Target, a DUF4286 family protein from Mesonia (possibly one domain of it): MFIFNITVNIQEDIQEAWVDWVKHTYMPRMLSLDTFSKAVMTRVLVEEEMGGYTYSIQYTVPNKTKLESFRAKNKNPLGETPMLFKDKFVYFTTELHIIDEQ

Starting binder, a 119-residue nanobody: EVQLLESGGGLVQPGGSLRLSCAASGRPLSDFYMAWFRQAPGKERELVSEITTGGKTGYADSVKGRFTISRDNSKNTLYLQMNSLKPEDTAVYYCNAKRGSKSGYSEYWGQGTLVTVSS

Structure prediction before any mutation:
């Protein structure tokens, strides 16, 4: 079991639209693929920084082969994002191997 | 099931205006992320304008200041007001609706309405 994680920092002025889009469009669309079995969005809690909000979106994937197939077909893991977010976010991805879950 | 029907396309002179309509049936438009796309002959379909479920709007750079997306929930209709039309705006315009929930993801398209801007 693996996790495909996307960490996104967004500007303050798009927060409501970002959360709405992720909940009602992005996560459901990703889950409609045969790749991922679960999606969790969290806000990263930080005290002080340059501004904006940071979110983590974690997708559970059953095996490495499915994850690699997704990455080969999807160089931009967010896909087409709303134009109103243009130049208002940055992101990076990480891949995690689930060692244990209790 | 959701059905989308576009109307309001036609022939217009450069500098003219048109208002496109997209009537929806089956579900309130406020449940959807809505968008207008267009496709010119021989080109890929491109996003023109969008409106989120919460009412925030976005526009392609090529249409900013000229086009306005809006919706009227009482008529269950999405609009695109197109002003200062140019020959490069000539395309088939499509209404698009996206909705996700815990039970799944749906995407709907209209059949399109042709806009021709004569040069």
């Amino acid at each position: 079991m693996f996790i495909f994680n996307i960490t996104v920092n967004i500007q303050e002025d798009i927060q409501e639209a970002w959360v709405d889009w992720v909940k009602h469009t992005y996560m459901p669309r990703m889950l409609s693929l045969d790749t991922f079995s679960k999606a969790v969005m969290t806000r990263v809690l930080v005290e002080e920084e340059m501004g904006g909000y940071t979110y983590s979106i974690q997708y559970t994937v059953p095996n490495k082969t499915k994850l690699e197939s997704f990455r080969a077909k999807n160089k931009n893991p967010l896909g087409e994002t709303p134009m109103l977010f243009k130049d208002k976010f940055v992101y990076f991805t990480t891949e995690l191997h689930i060692i244990d879950e209790q | 099931e959701v059905q989308l029907l576009e109307s309001g396309g036609g022939l217009v002179q450069p500098g003219g205006s048109l208002r496109l309509s997209c009537a929806a049936s089956g579900r309130p438009l406020s449940d959807f992320y809505m968008a207008w796309f267009r496709q010119a002959p021989g080109k890929e379909r491109e996003l023109v304008s969008e409106i989120t479920t919460g009412g925030k709007t976005g526009y392609a750079d090529s249409v900013k200041g000229r086009f306005t997306i809006s919706r009227d929930n009482s008529k269950n209709t999405l609009y695109l007001q197109m002003n200062s039309l140019k020959p490069e705006d000539t395309a088939v315009y499509y209404c698009n609706a996206k909705r996700g929930s815990k039970s799944g993801y749906s995407e709907y398209w209209g059949q399109g309405t042709l806009v021709t801007v004569s040069s």

The target site comprised a mostly helical stretch from D13 to S32 and a helix-and-loop segment from E80 to K86, offering both charged and hydrophobic side chains. The starting nanobody could not be placed on the target with confidence. All structures and binding effects here were inferred by computation, and none was observed experimentally. Numbering is sequential along each chain, with no antibody scheme applied, and every mutation was in the binder.

## Position 100

G100->L, in CDR3, was expected to reduce affinity. Leucine added bulk and restricted a flexible backbone, but neither version docked reliably, so no contact could explain the difference. The starting design remained the parent sequence.

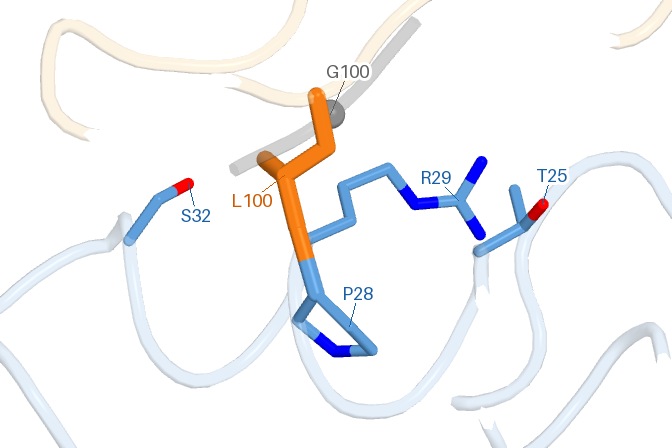
G100->L near target T25, P28, R29 and S32, with the old binder laid onto the new pose (old side chain gray, new orange, target blue). Throughout, dashed lines are the polar contacts of just the one model drawn; the description keeps to bonds found in a majority of the models.

## Positions 56, 100 and 101

K56->M in CDR2, together with G100->L and S101->R in CDR3, gave weaker predicted binding. The placement stayed uncertain, leaving no structural explanation, and the mutant was dropped.

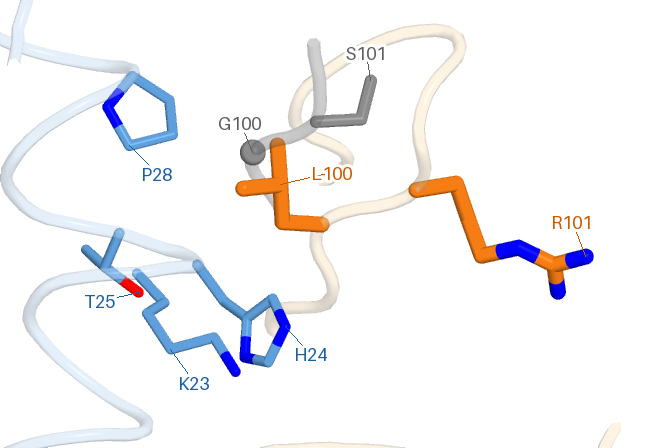
G100->L and S101->R beside target K23, H24, T25 and P28.

## Position 33

Y33->F, in CDR1, was expected to enhance affinity. A credible complex appeared, with F33 resting against target W21 and P82. The mutation removed only a hydroxyl, which suggested that this hydrophobic spot suited a ring with no polar group to bury. This mutant became the parent sequence.

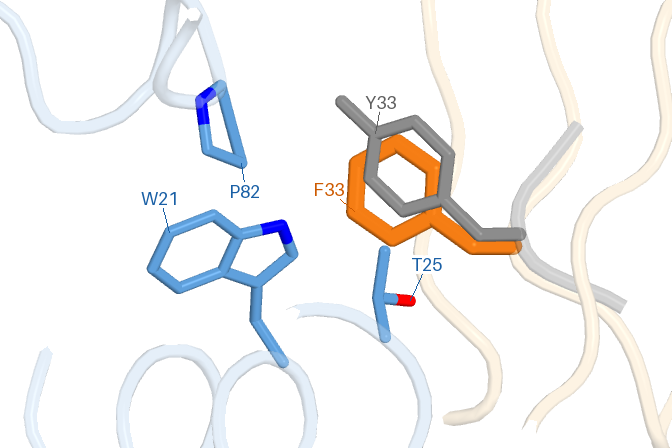
Y33->F with target W21, T25 and P82.

## Position 105

Predicted binding was much weaker with Y105->D in CDR3. The tyrosine had lain against target T25, P28 and R29, and without it the model no longer settled on a binding mode. Aspartate might have paired with R29, but it probably could not replace the ring's broad packing surface.

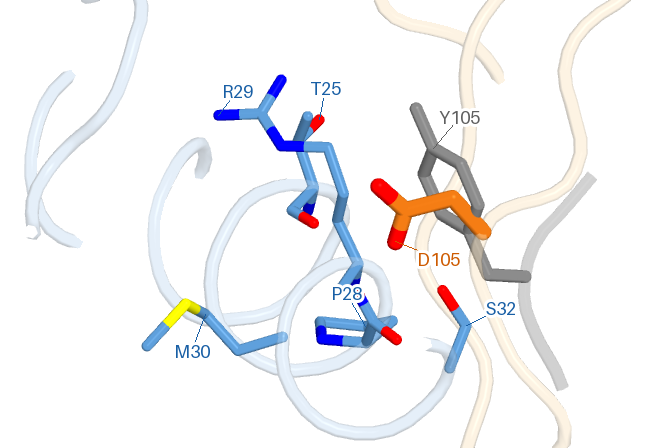
Y105->D overlaid on the earlier pose, near target T25, P28, R29 and S32.

## Positions 57, 100 and 104

Combining T57->A in CDR2 with G100->E and G104->M in CDR3 was expected to hurt badly, and the docking became unreliable. T57 had only grazed target L84, and G104 target P28, whereas G100 had made a backbone-to-backbone hydrogen bond with target H24. Replacing the glycines may have disturbed the loop's shape, though no single mutation could be blamed.

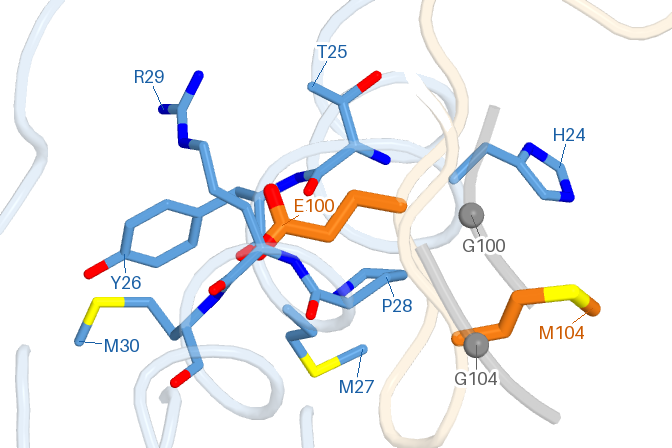
G100->E and G104->M superimposed on the earlier pose, around target H24, T25, P28 and R29.

## Position 33 again

F33->L was expected to reduce affinity sharply. The phenylalanine's contacts with target W21 and P82 gave way to an uncertain placement. Since tyrosine and leucine both fared worse, the spot seemed to need a side chain that was both aromatic and nonpolar.

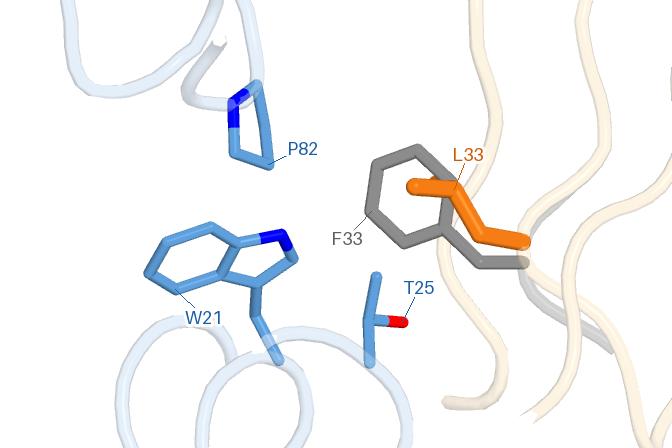
F33->L next to target W21, T25 and P82.

## Positions 58, 98 and 99

The mutant carrying G58->L in CDR2 and K98->Y and R99->G in CDR3 had far weaker predicted binding. The original residues had made only glancing contacts with the target: G58 with M83 and L84, K98 with T25, and R99 with H24. No dependable pose survived, and the contacts did not reveal which mutation was responsible.

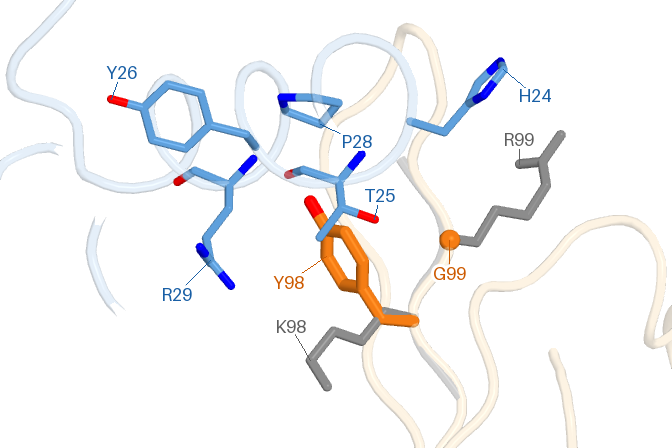
K98->Y and R99->G laid onto the earlier pose, by target H24, T25 and R29.

## Positions 53, 57 and 98

T53->Y and T57->N in CDR2, plus K98->D in CDR3, were expected to hurt. T53 had hydrogen-bonded to target D20, while T57 and K98 had brushed target L84 and T25. The mutant could not be placed reliably, so the effects of the bulkier ring, the amide and the reversed charge could not be separated.

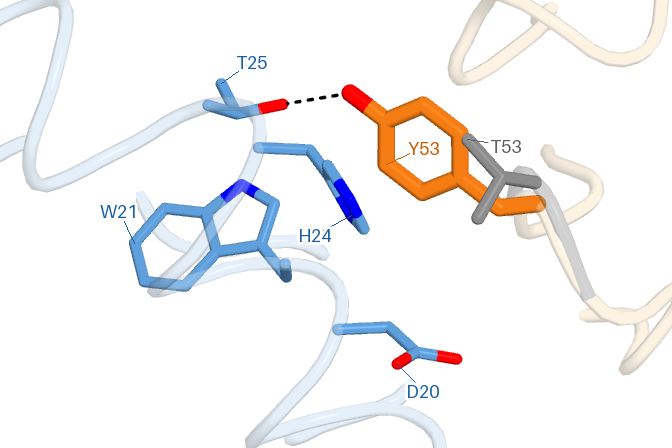
T53->Y among target D20, W21, H24 and T25.

## Position 53

T53->L left predicted binding essentially unchanged. The hydrogen bond to target D20 went with the threonine hydroxyl, and leucine leaned on target H24 instead. In this background, the new packing apparently made up for the lost bond. The parent sequence kept T53.

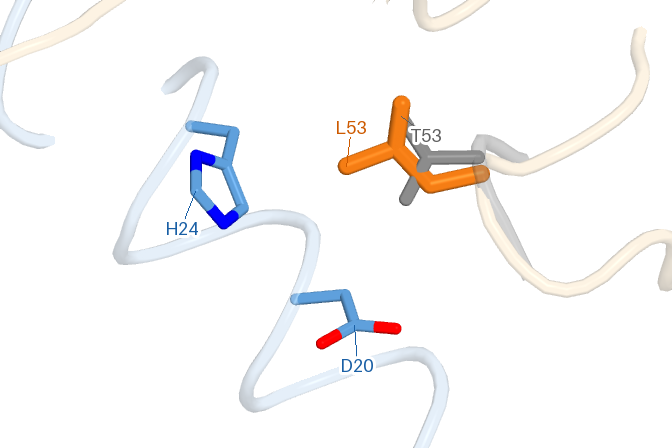
T53->L with target D20 and H24.

## Position 58

G58->Y was expected to reduce affinity greatly. Glycine had sat just within reach of target M83 and L84, and tyrosine left no convincing complex. Although a ring can suit such hydrophobic neighbours, there was probably too little room for one.

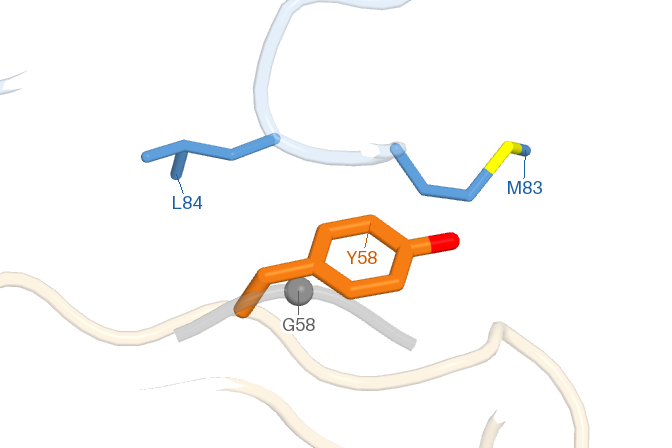
G58->Y facing target M83 and L84.

## Position 99

R99->I was expected to help. Both residues touched target H24 only lightly, and binder Y105 actually lost its packing against target T25, so the contacts did not explain the gain. A shorter, uncharged, beta-branched residue may have steadied CDR3. I99 joined F33 in the parent sequence.

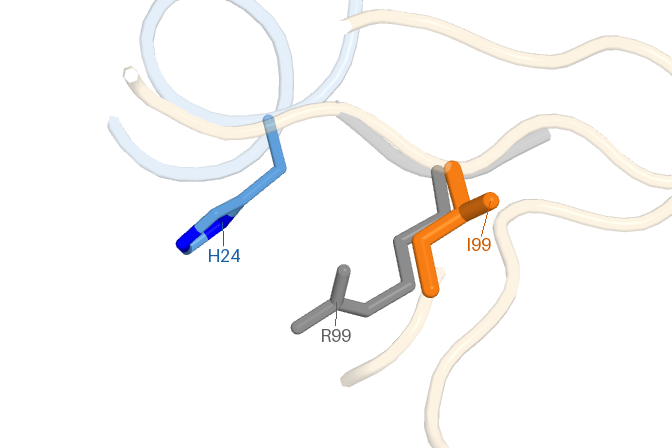
R99->I beside target H24.

## Positions 56, 59 and 98

Predicted binding was stronger with K56->F and Y59->N in CDR2 and K98->Q in CDR3. K56 had only skimmed target A17 and L84, but F56 lay against target E16, A17 and D20. N59 kept a marginal contact with target M83, and position 98 went from packing against target T25 to lightly touching T25 and R29.

CDR2 also gained hydrogen bonds, from T52 and the G54 backbone to target D20 and from T53 to target H24. A closer fit along the helix was a plausible cause, although no mutation was tested alone. All three were carried forward.

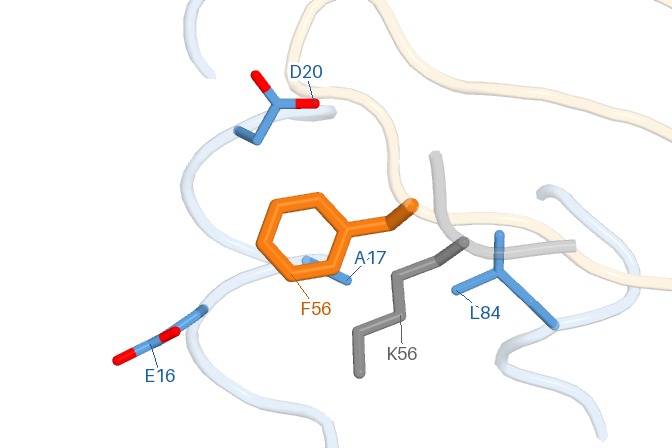
K56->F with target E16, A17, D20 and L84.

## Positions 50 and 54

E50->A and G54->L, both in CDR2, were together expected to enhance affinity. E50 had packed against target P82, M83 and L84 and hydrogen-bonded to the backbone of the last two, whereas alanine only grazed M83 and L84. Position 54 traded its backbone bond to target D20 for leucine packing across target E16, A17 and D20.

Binder F33 moved from target P82 to E80 and L84, and binder T52 also met L84, while the T52 bond to target D20 and the T53 bond to target H24 disappeared. The added packing seemed to outweigh the lost bonds, and both mutations entered the parent sequence.

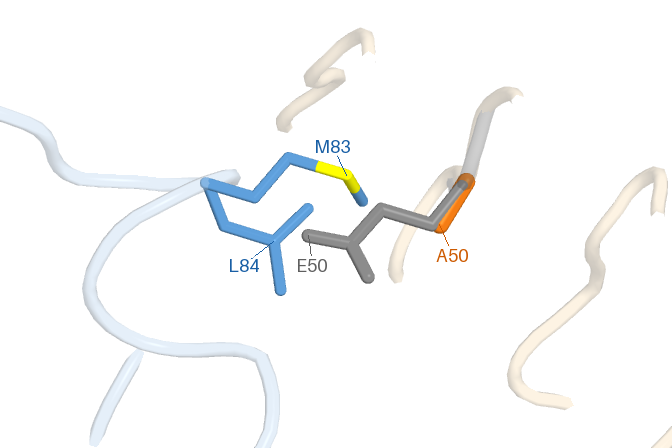
E50->A near target M83 and L84, with the old binder laid onto the new pose.

## Positions 50, 54 and 58

A50->E, L54->R and G58->K gave weaker predicted binding, despite several attractive contacts. E50 regained its bonds to the backbone of target M83 and L84, and K58 packed against the same pair. R54 formed a salt bridge with target E16 but lacked leucine's contact with A17. Meanwhile, binder F33 returned to target P82 and lost T25, E80 and L84. The new interactions apparently did not repay that packing.

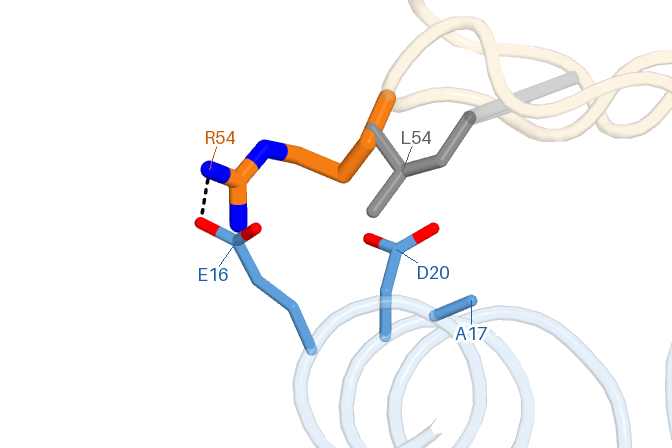
L54->R with target E16, A17 and D20.

## Positions 54 and 58

L54->R and G58->K, this time with A50 retained, were expected to hurt severely. Leucine's packing on the target helix and glycine's light touch on target M83 and L84 gave way to an unresolved complex. This mutant differed from the previous one only at position 50, so E50 seemed to cushion the pair, perhaps through its hydrogen bonds.

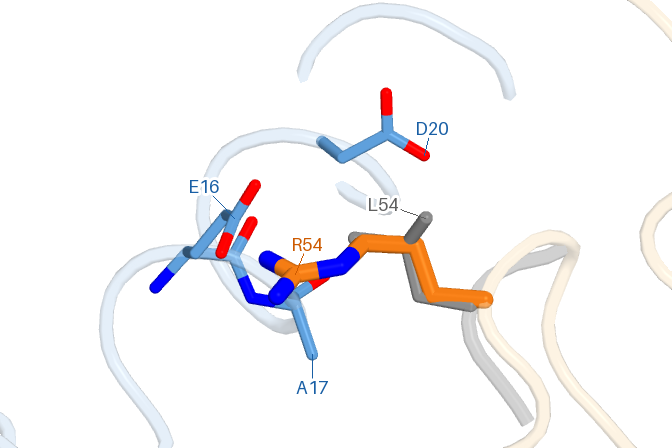
L54->R superimposed on the earlier pose, by target E16, A17 and D20.

## Position 58 again

With G58->W, predicted binding was far weaker and no trustworthy pose remained. As with tyrosine, a large ring probably crowded target M83 and L84, which glycine had approached without obstruction.

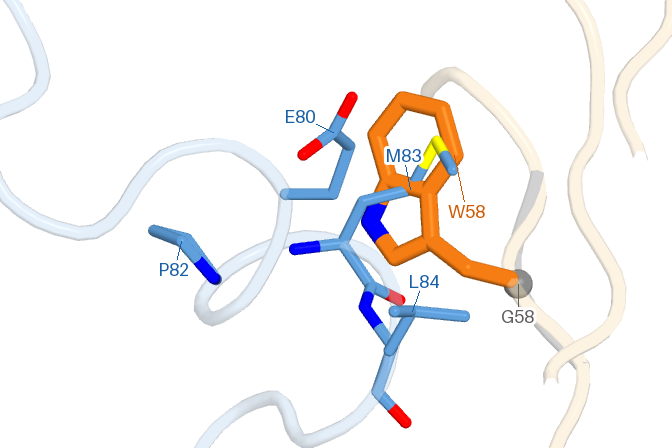
G58->W overlaid on the earlier pose, near target E80, P82, M83 and L84.

## Positions 50, 54 and 58 again

A50->V, L54->N and G58->I were expected to reduce affinity substantially, and the binder's placement became uncertain. Two branched side chains replaced small residues next to target M83 and L84, while a polar amide replaced the leucine that had covered target A17. Crowding, lost packing or both could have been responsible.

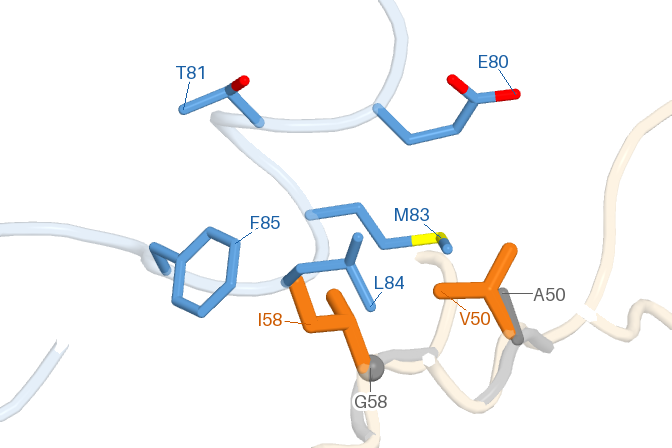
G58->I and A50->V laid onto the earlier pose, around target E80, M83, L84 and F85.

## Position 53 again

T53->I made predicted binding much weaker. Like leucine earlier, isoleucine exchanged the hydrogen bond to target D20 for packing against target H24, but here the binder shifted. Binder T52 and the L54 backbone bonded to D20, and binder F56 picked up target E16. However, F33 lost target E80 and L84, and T52 also lost L84.

Because leucine had been tolerated, the missing hydroxyl alone was an unlikely explanation. Isoleucine's shape or the remodelled CDR2 around it may have made the difference.

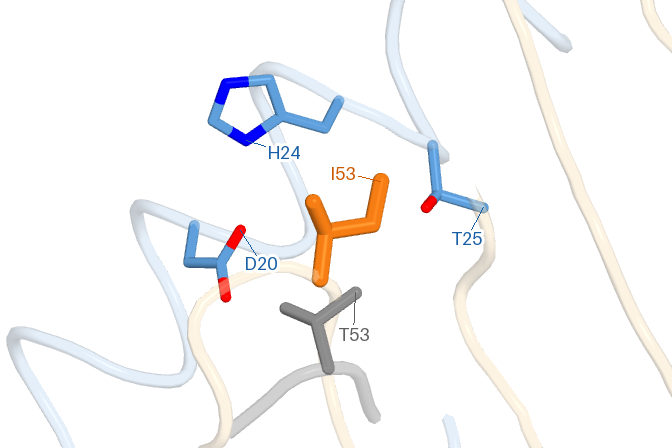
T53->I with target D20, H24 and T25.

## Position 105 again

Y105->R was expected to hurt considerably. Tyrosine had covered target P28, R29 and S32, and the mutant had no reliable binding mode. Repulsion from R29 was possible, but aspartate had also fared poorly, so losing the ring was the simpler explanation for both.

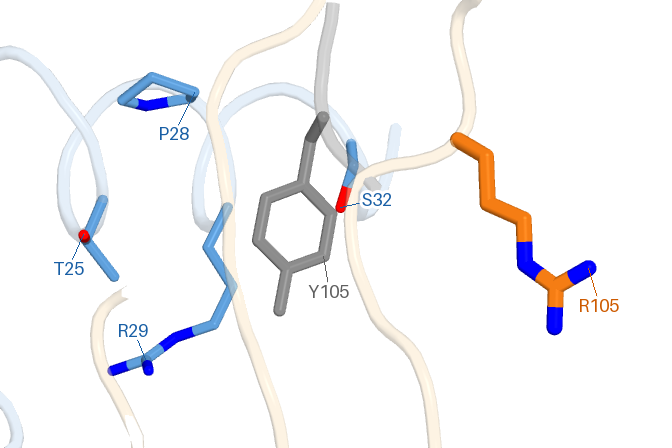
Y105->R overlaid on the earlier pose, beside target T25, P28, R29 and S32.

## What the predictions favored

The best design combined Y33->F, E50->A, G54->L, K56->F, Y59->N, K98->Q and R99->I. Its predicted binding was far stronger than at the start, although the modelled interface was only moderately confident.

Final sequence: EVQLLESGGGLVQPGGSLRLSCAASGRPLSDFFMAWFRQAPGKERELVSAITTLGFTGNADSVKGRFTISRDNSKNTLYLQMNSLKPEDTAVYYCNAQIGSKSGYSEYWGQGTLVTVSS

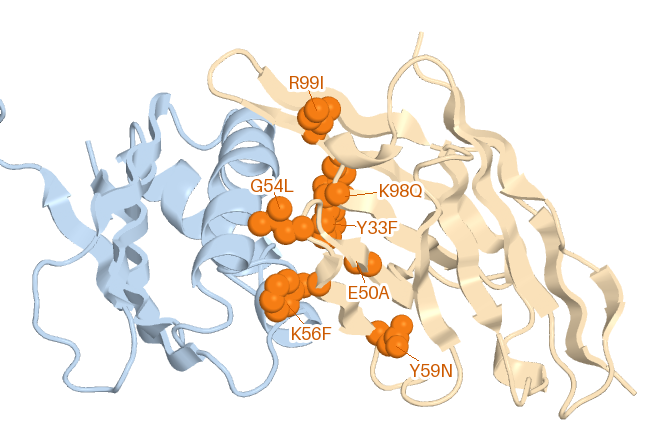
The whole final complex, with the target pale blue, the binder pale orange and side chains that differ from the start as orange spheres.

The predictions favored an aromatic ring at two binder positions: phenylalanine at 33, against target W21, T25, E80 and L84, and tyrosine at 105, over target P28, R29 and S32. In CDR2 they favored hydrophobic cover around target A17, with L54 also reaching E16 and D20, and F56 reaching I14 and F85, though both arrived alongside other mutations. Binder T52 and framework L47 packed against target L84 and M83, respectively.

The modelled hydrogen bonds ran from binder T53 to target D20, from Q98 to target R29, and from the G100 backbone to that of target H24. Isoleucine was preferred over arginine at binder position 99, for unclear reasons. Framework K64 sat near the like-charged target K86, a possible liability that went untested.

The predictions argued against enlarging G58 or replacing G100, against tyrosine or leucine at 33, against isoleucine at 53, and against either charge at 105. Overall, they favored well-fitted aromatic and hydrophobic packing on both segments of the site, with glycine kept at 58 to leave room for target M83 and L84.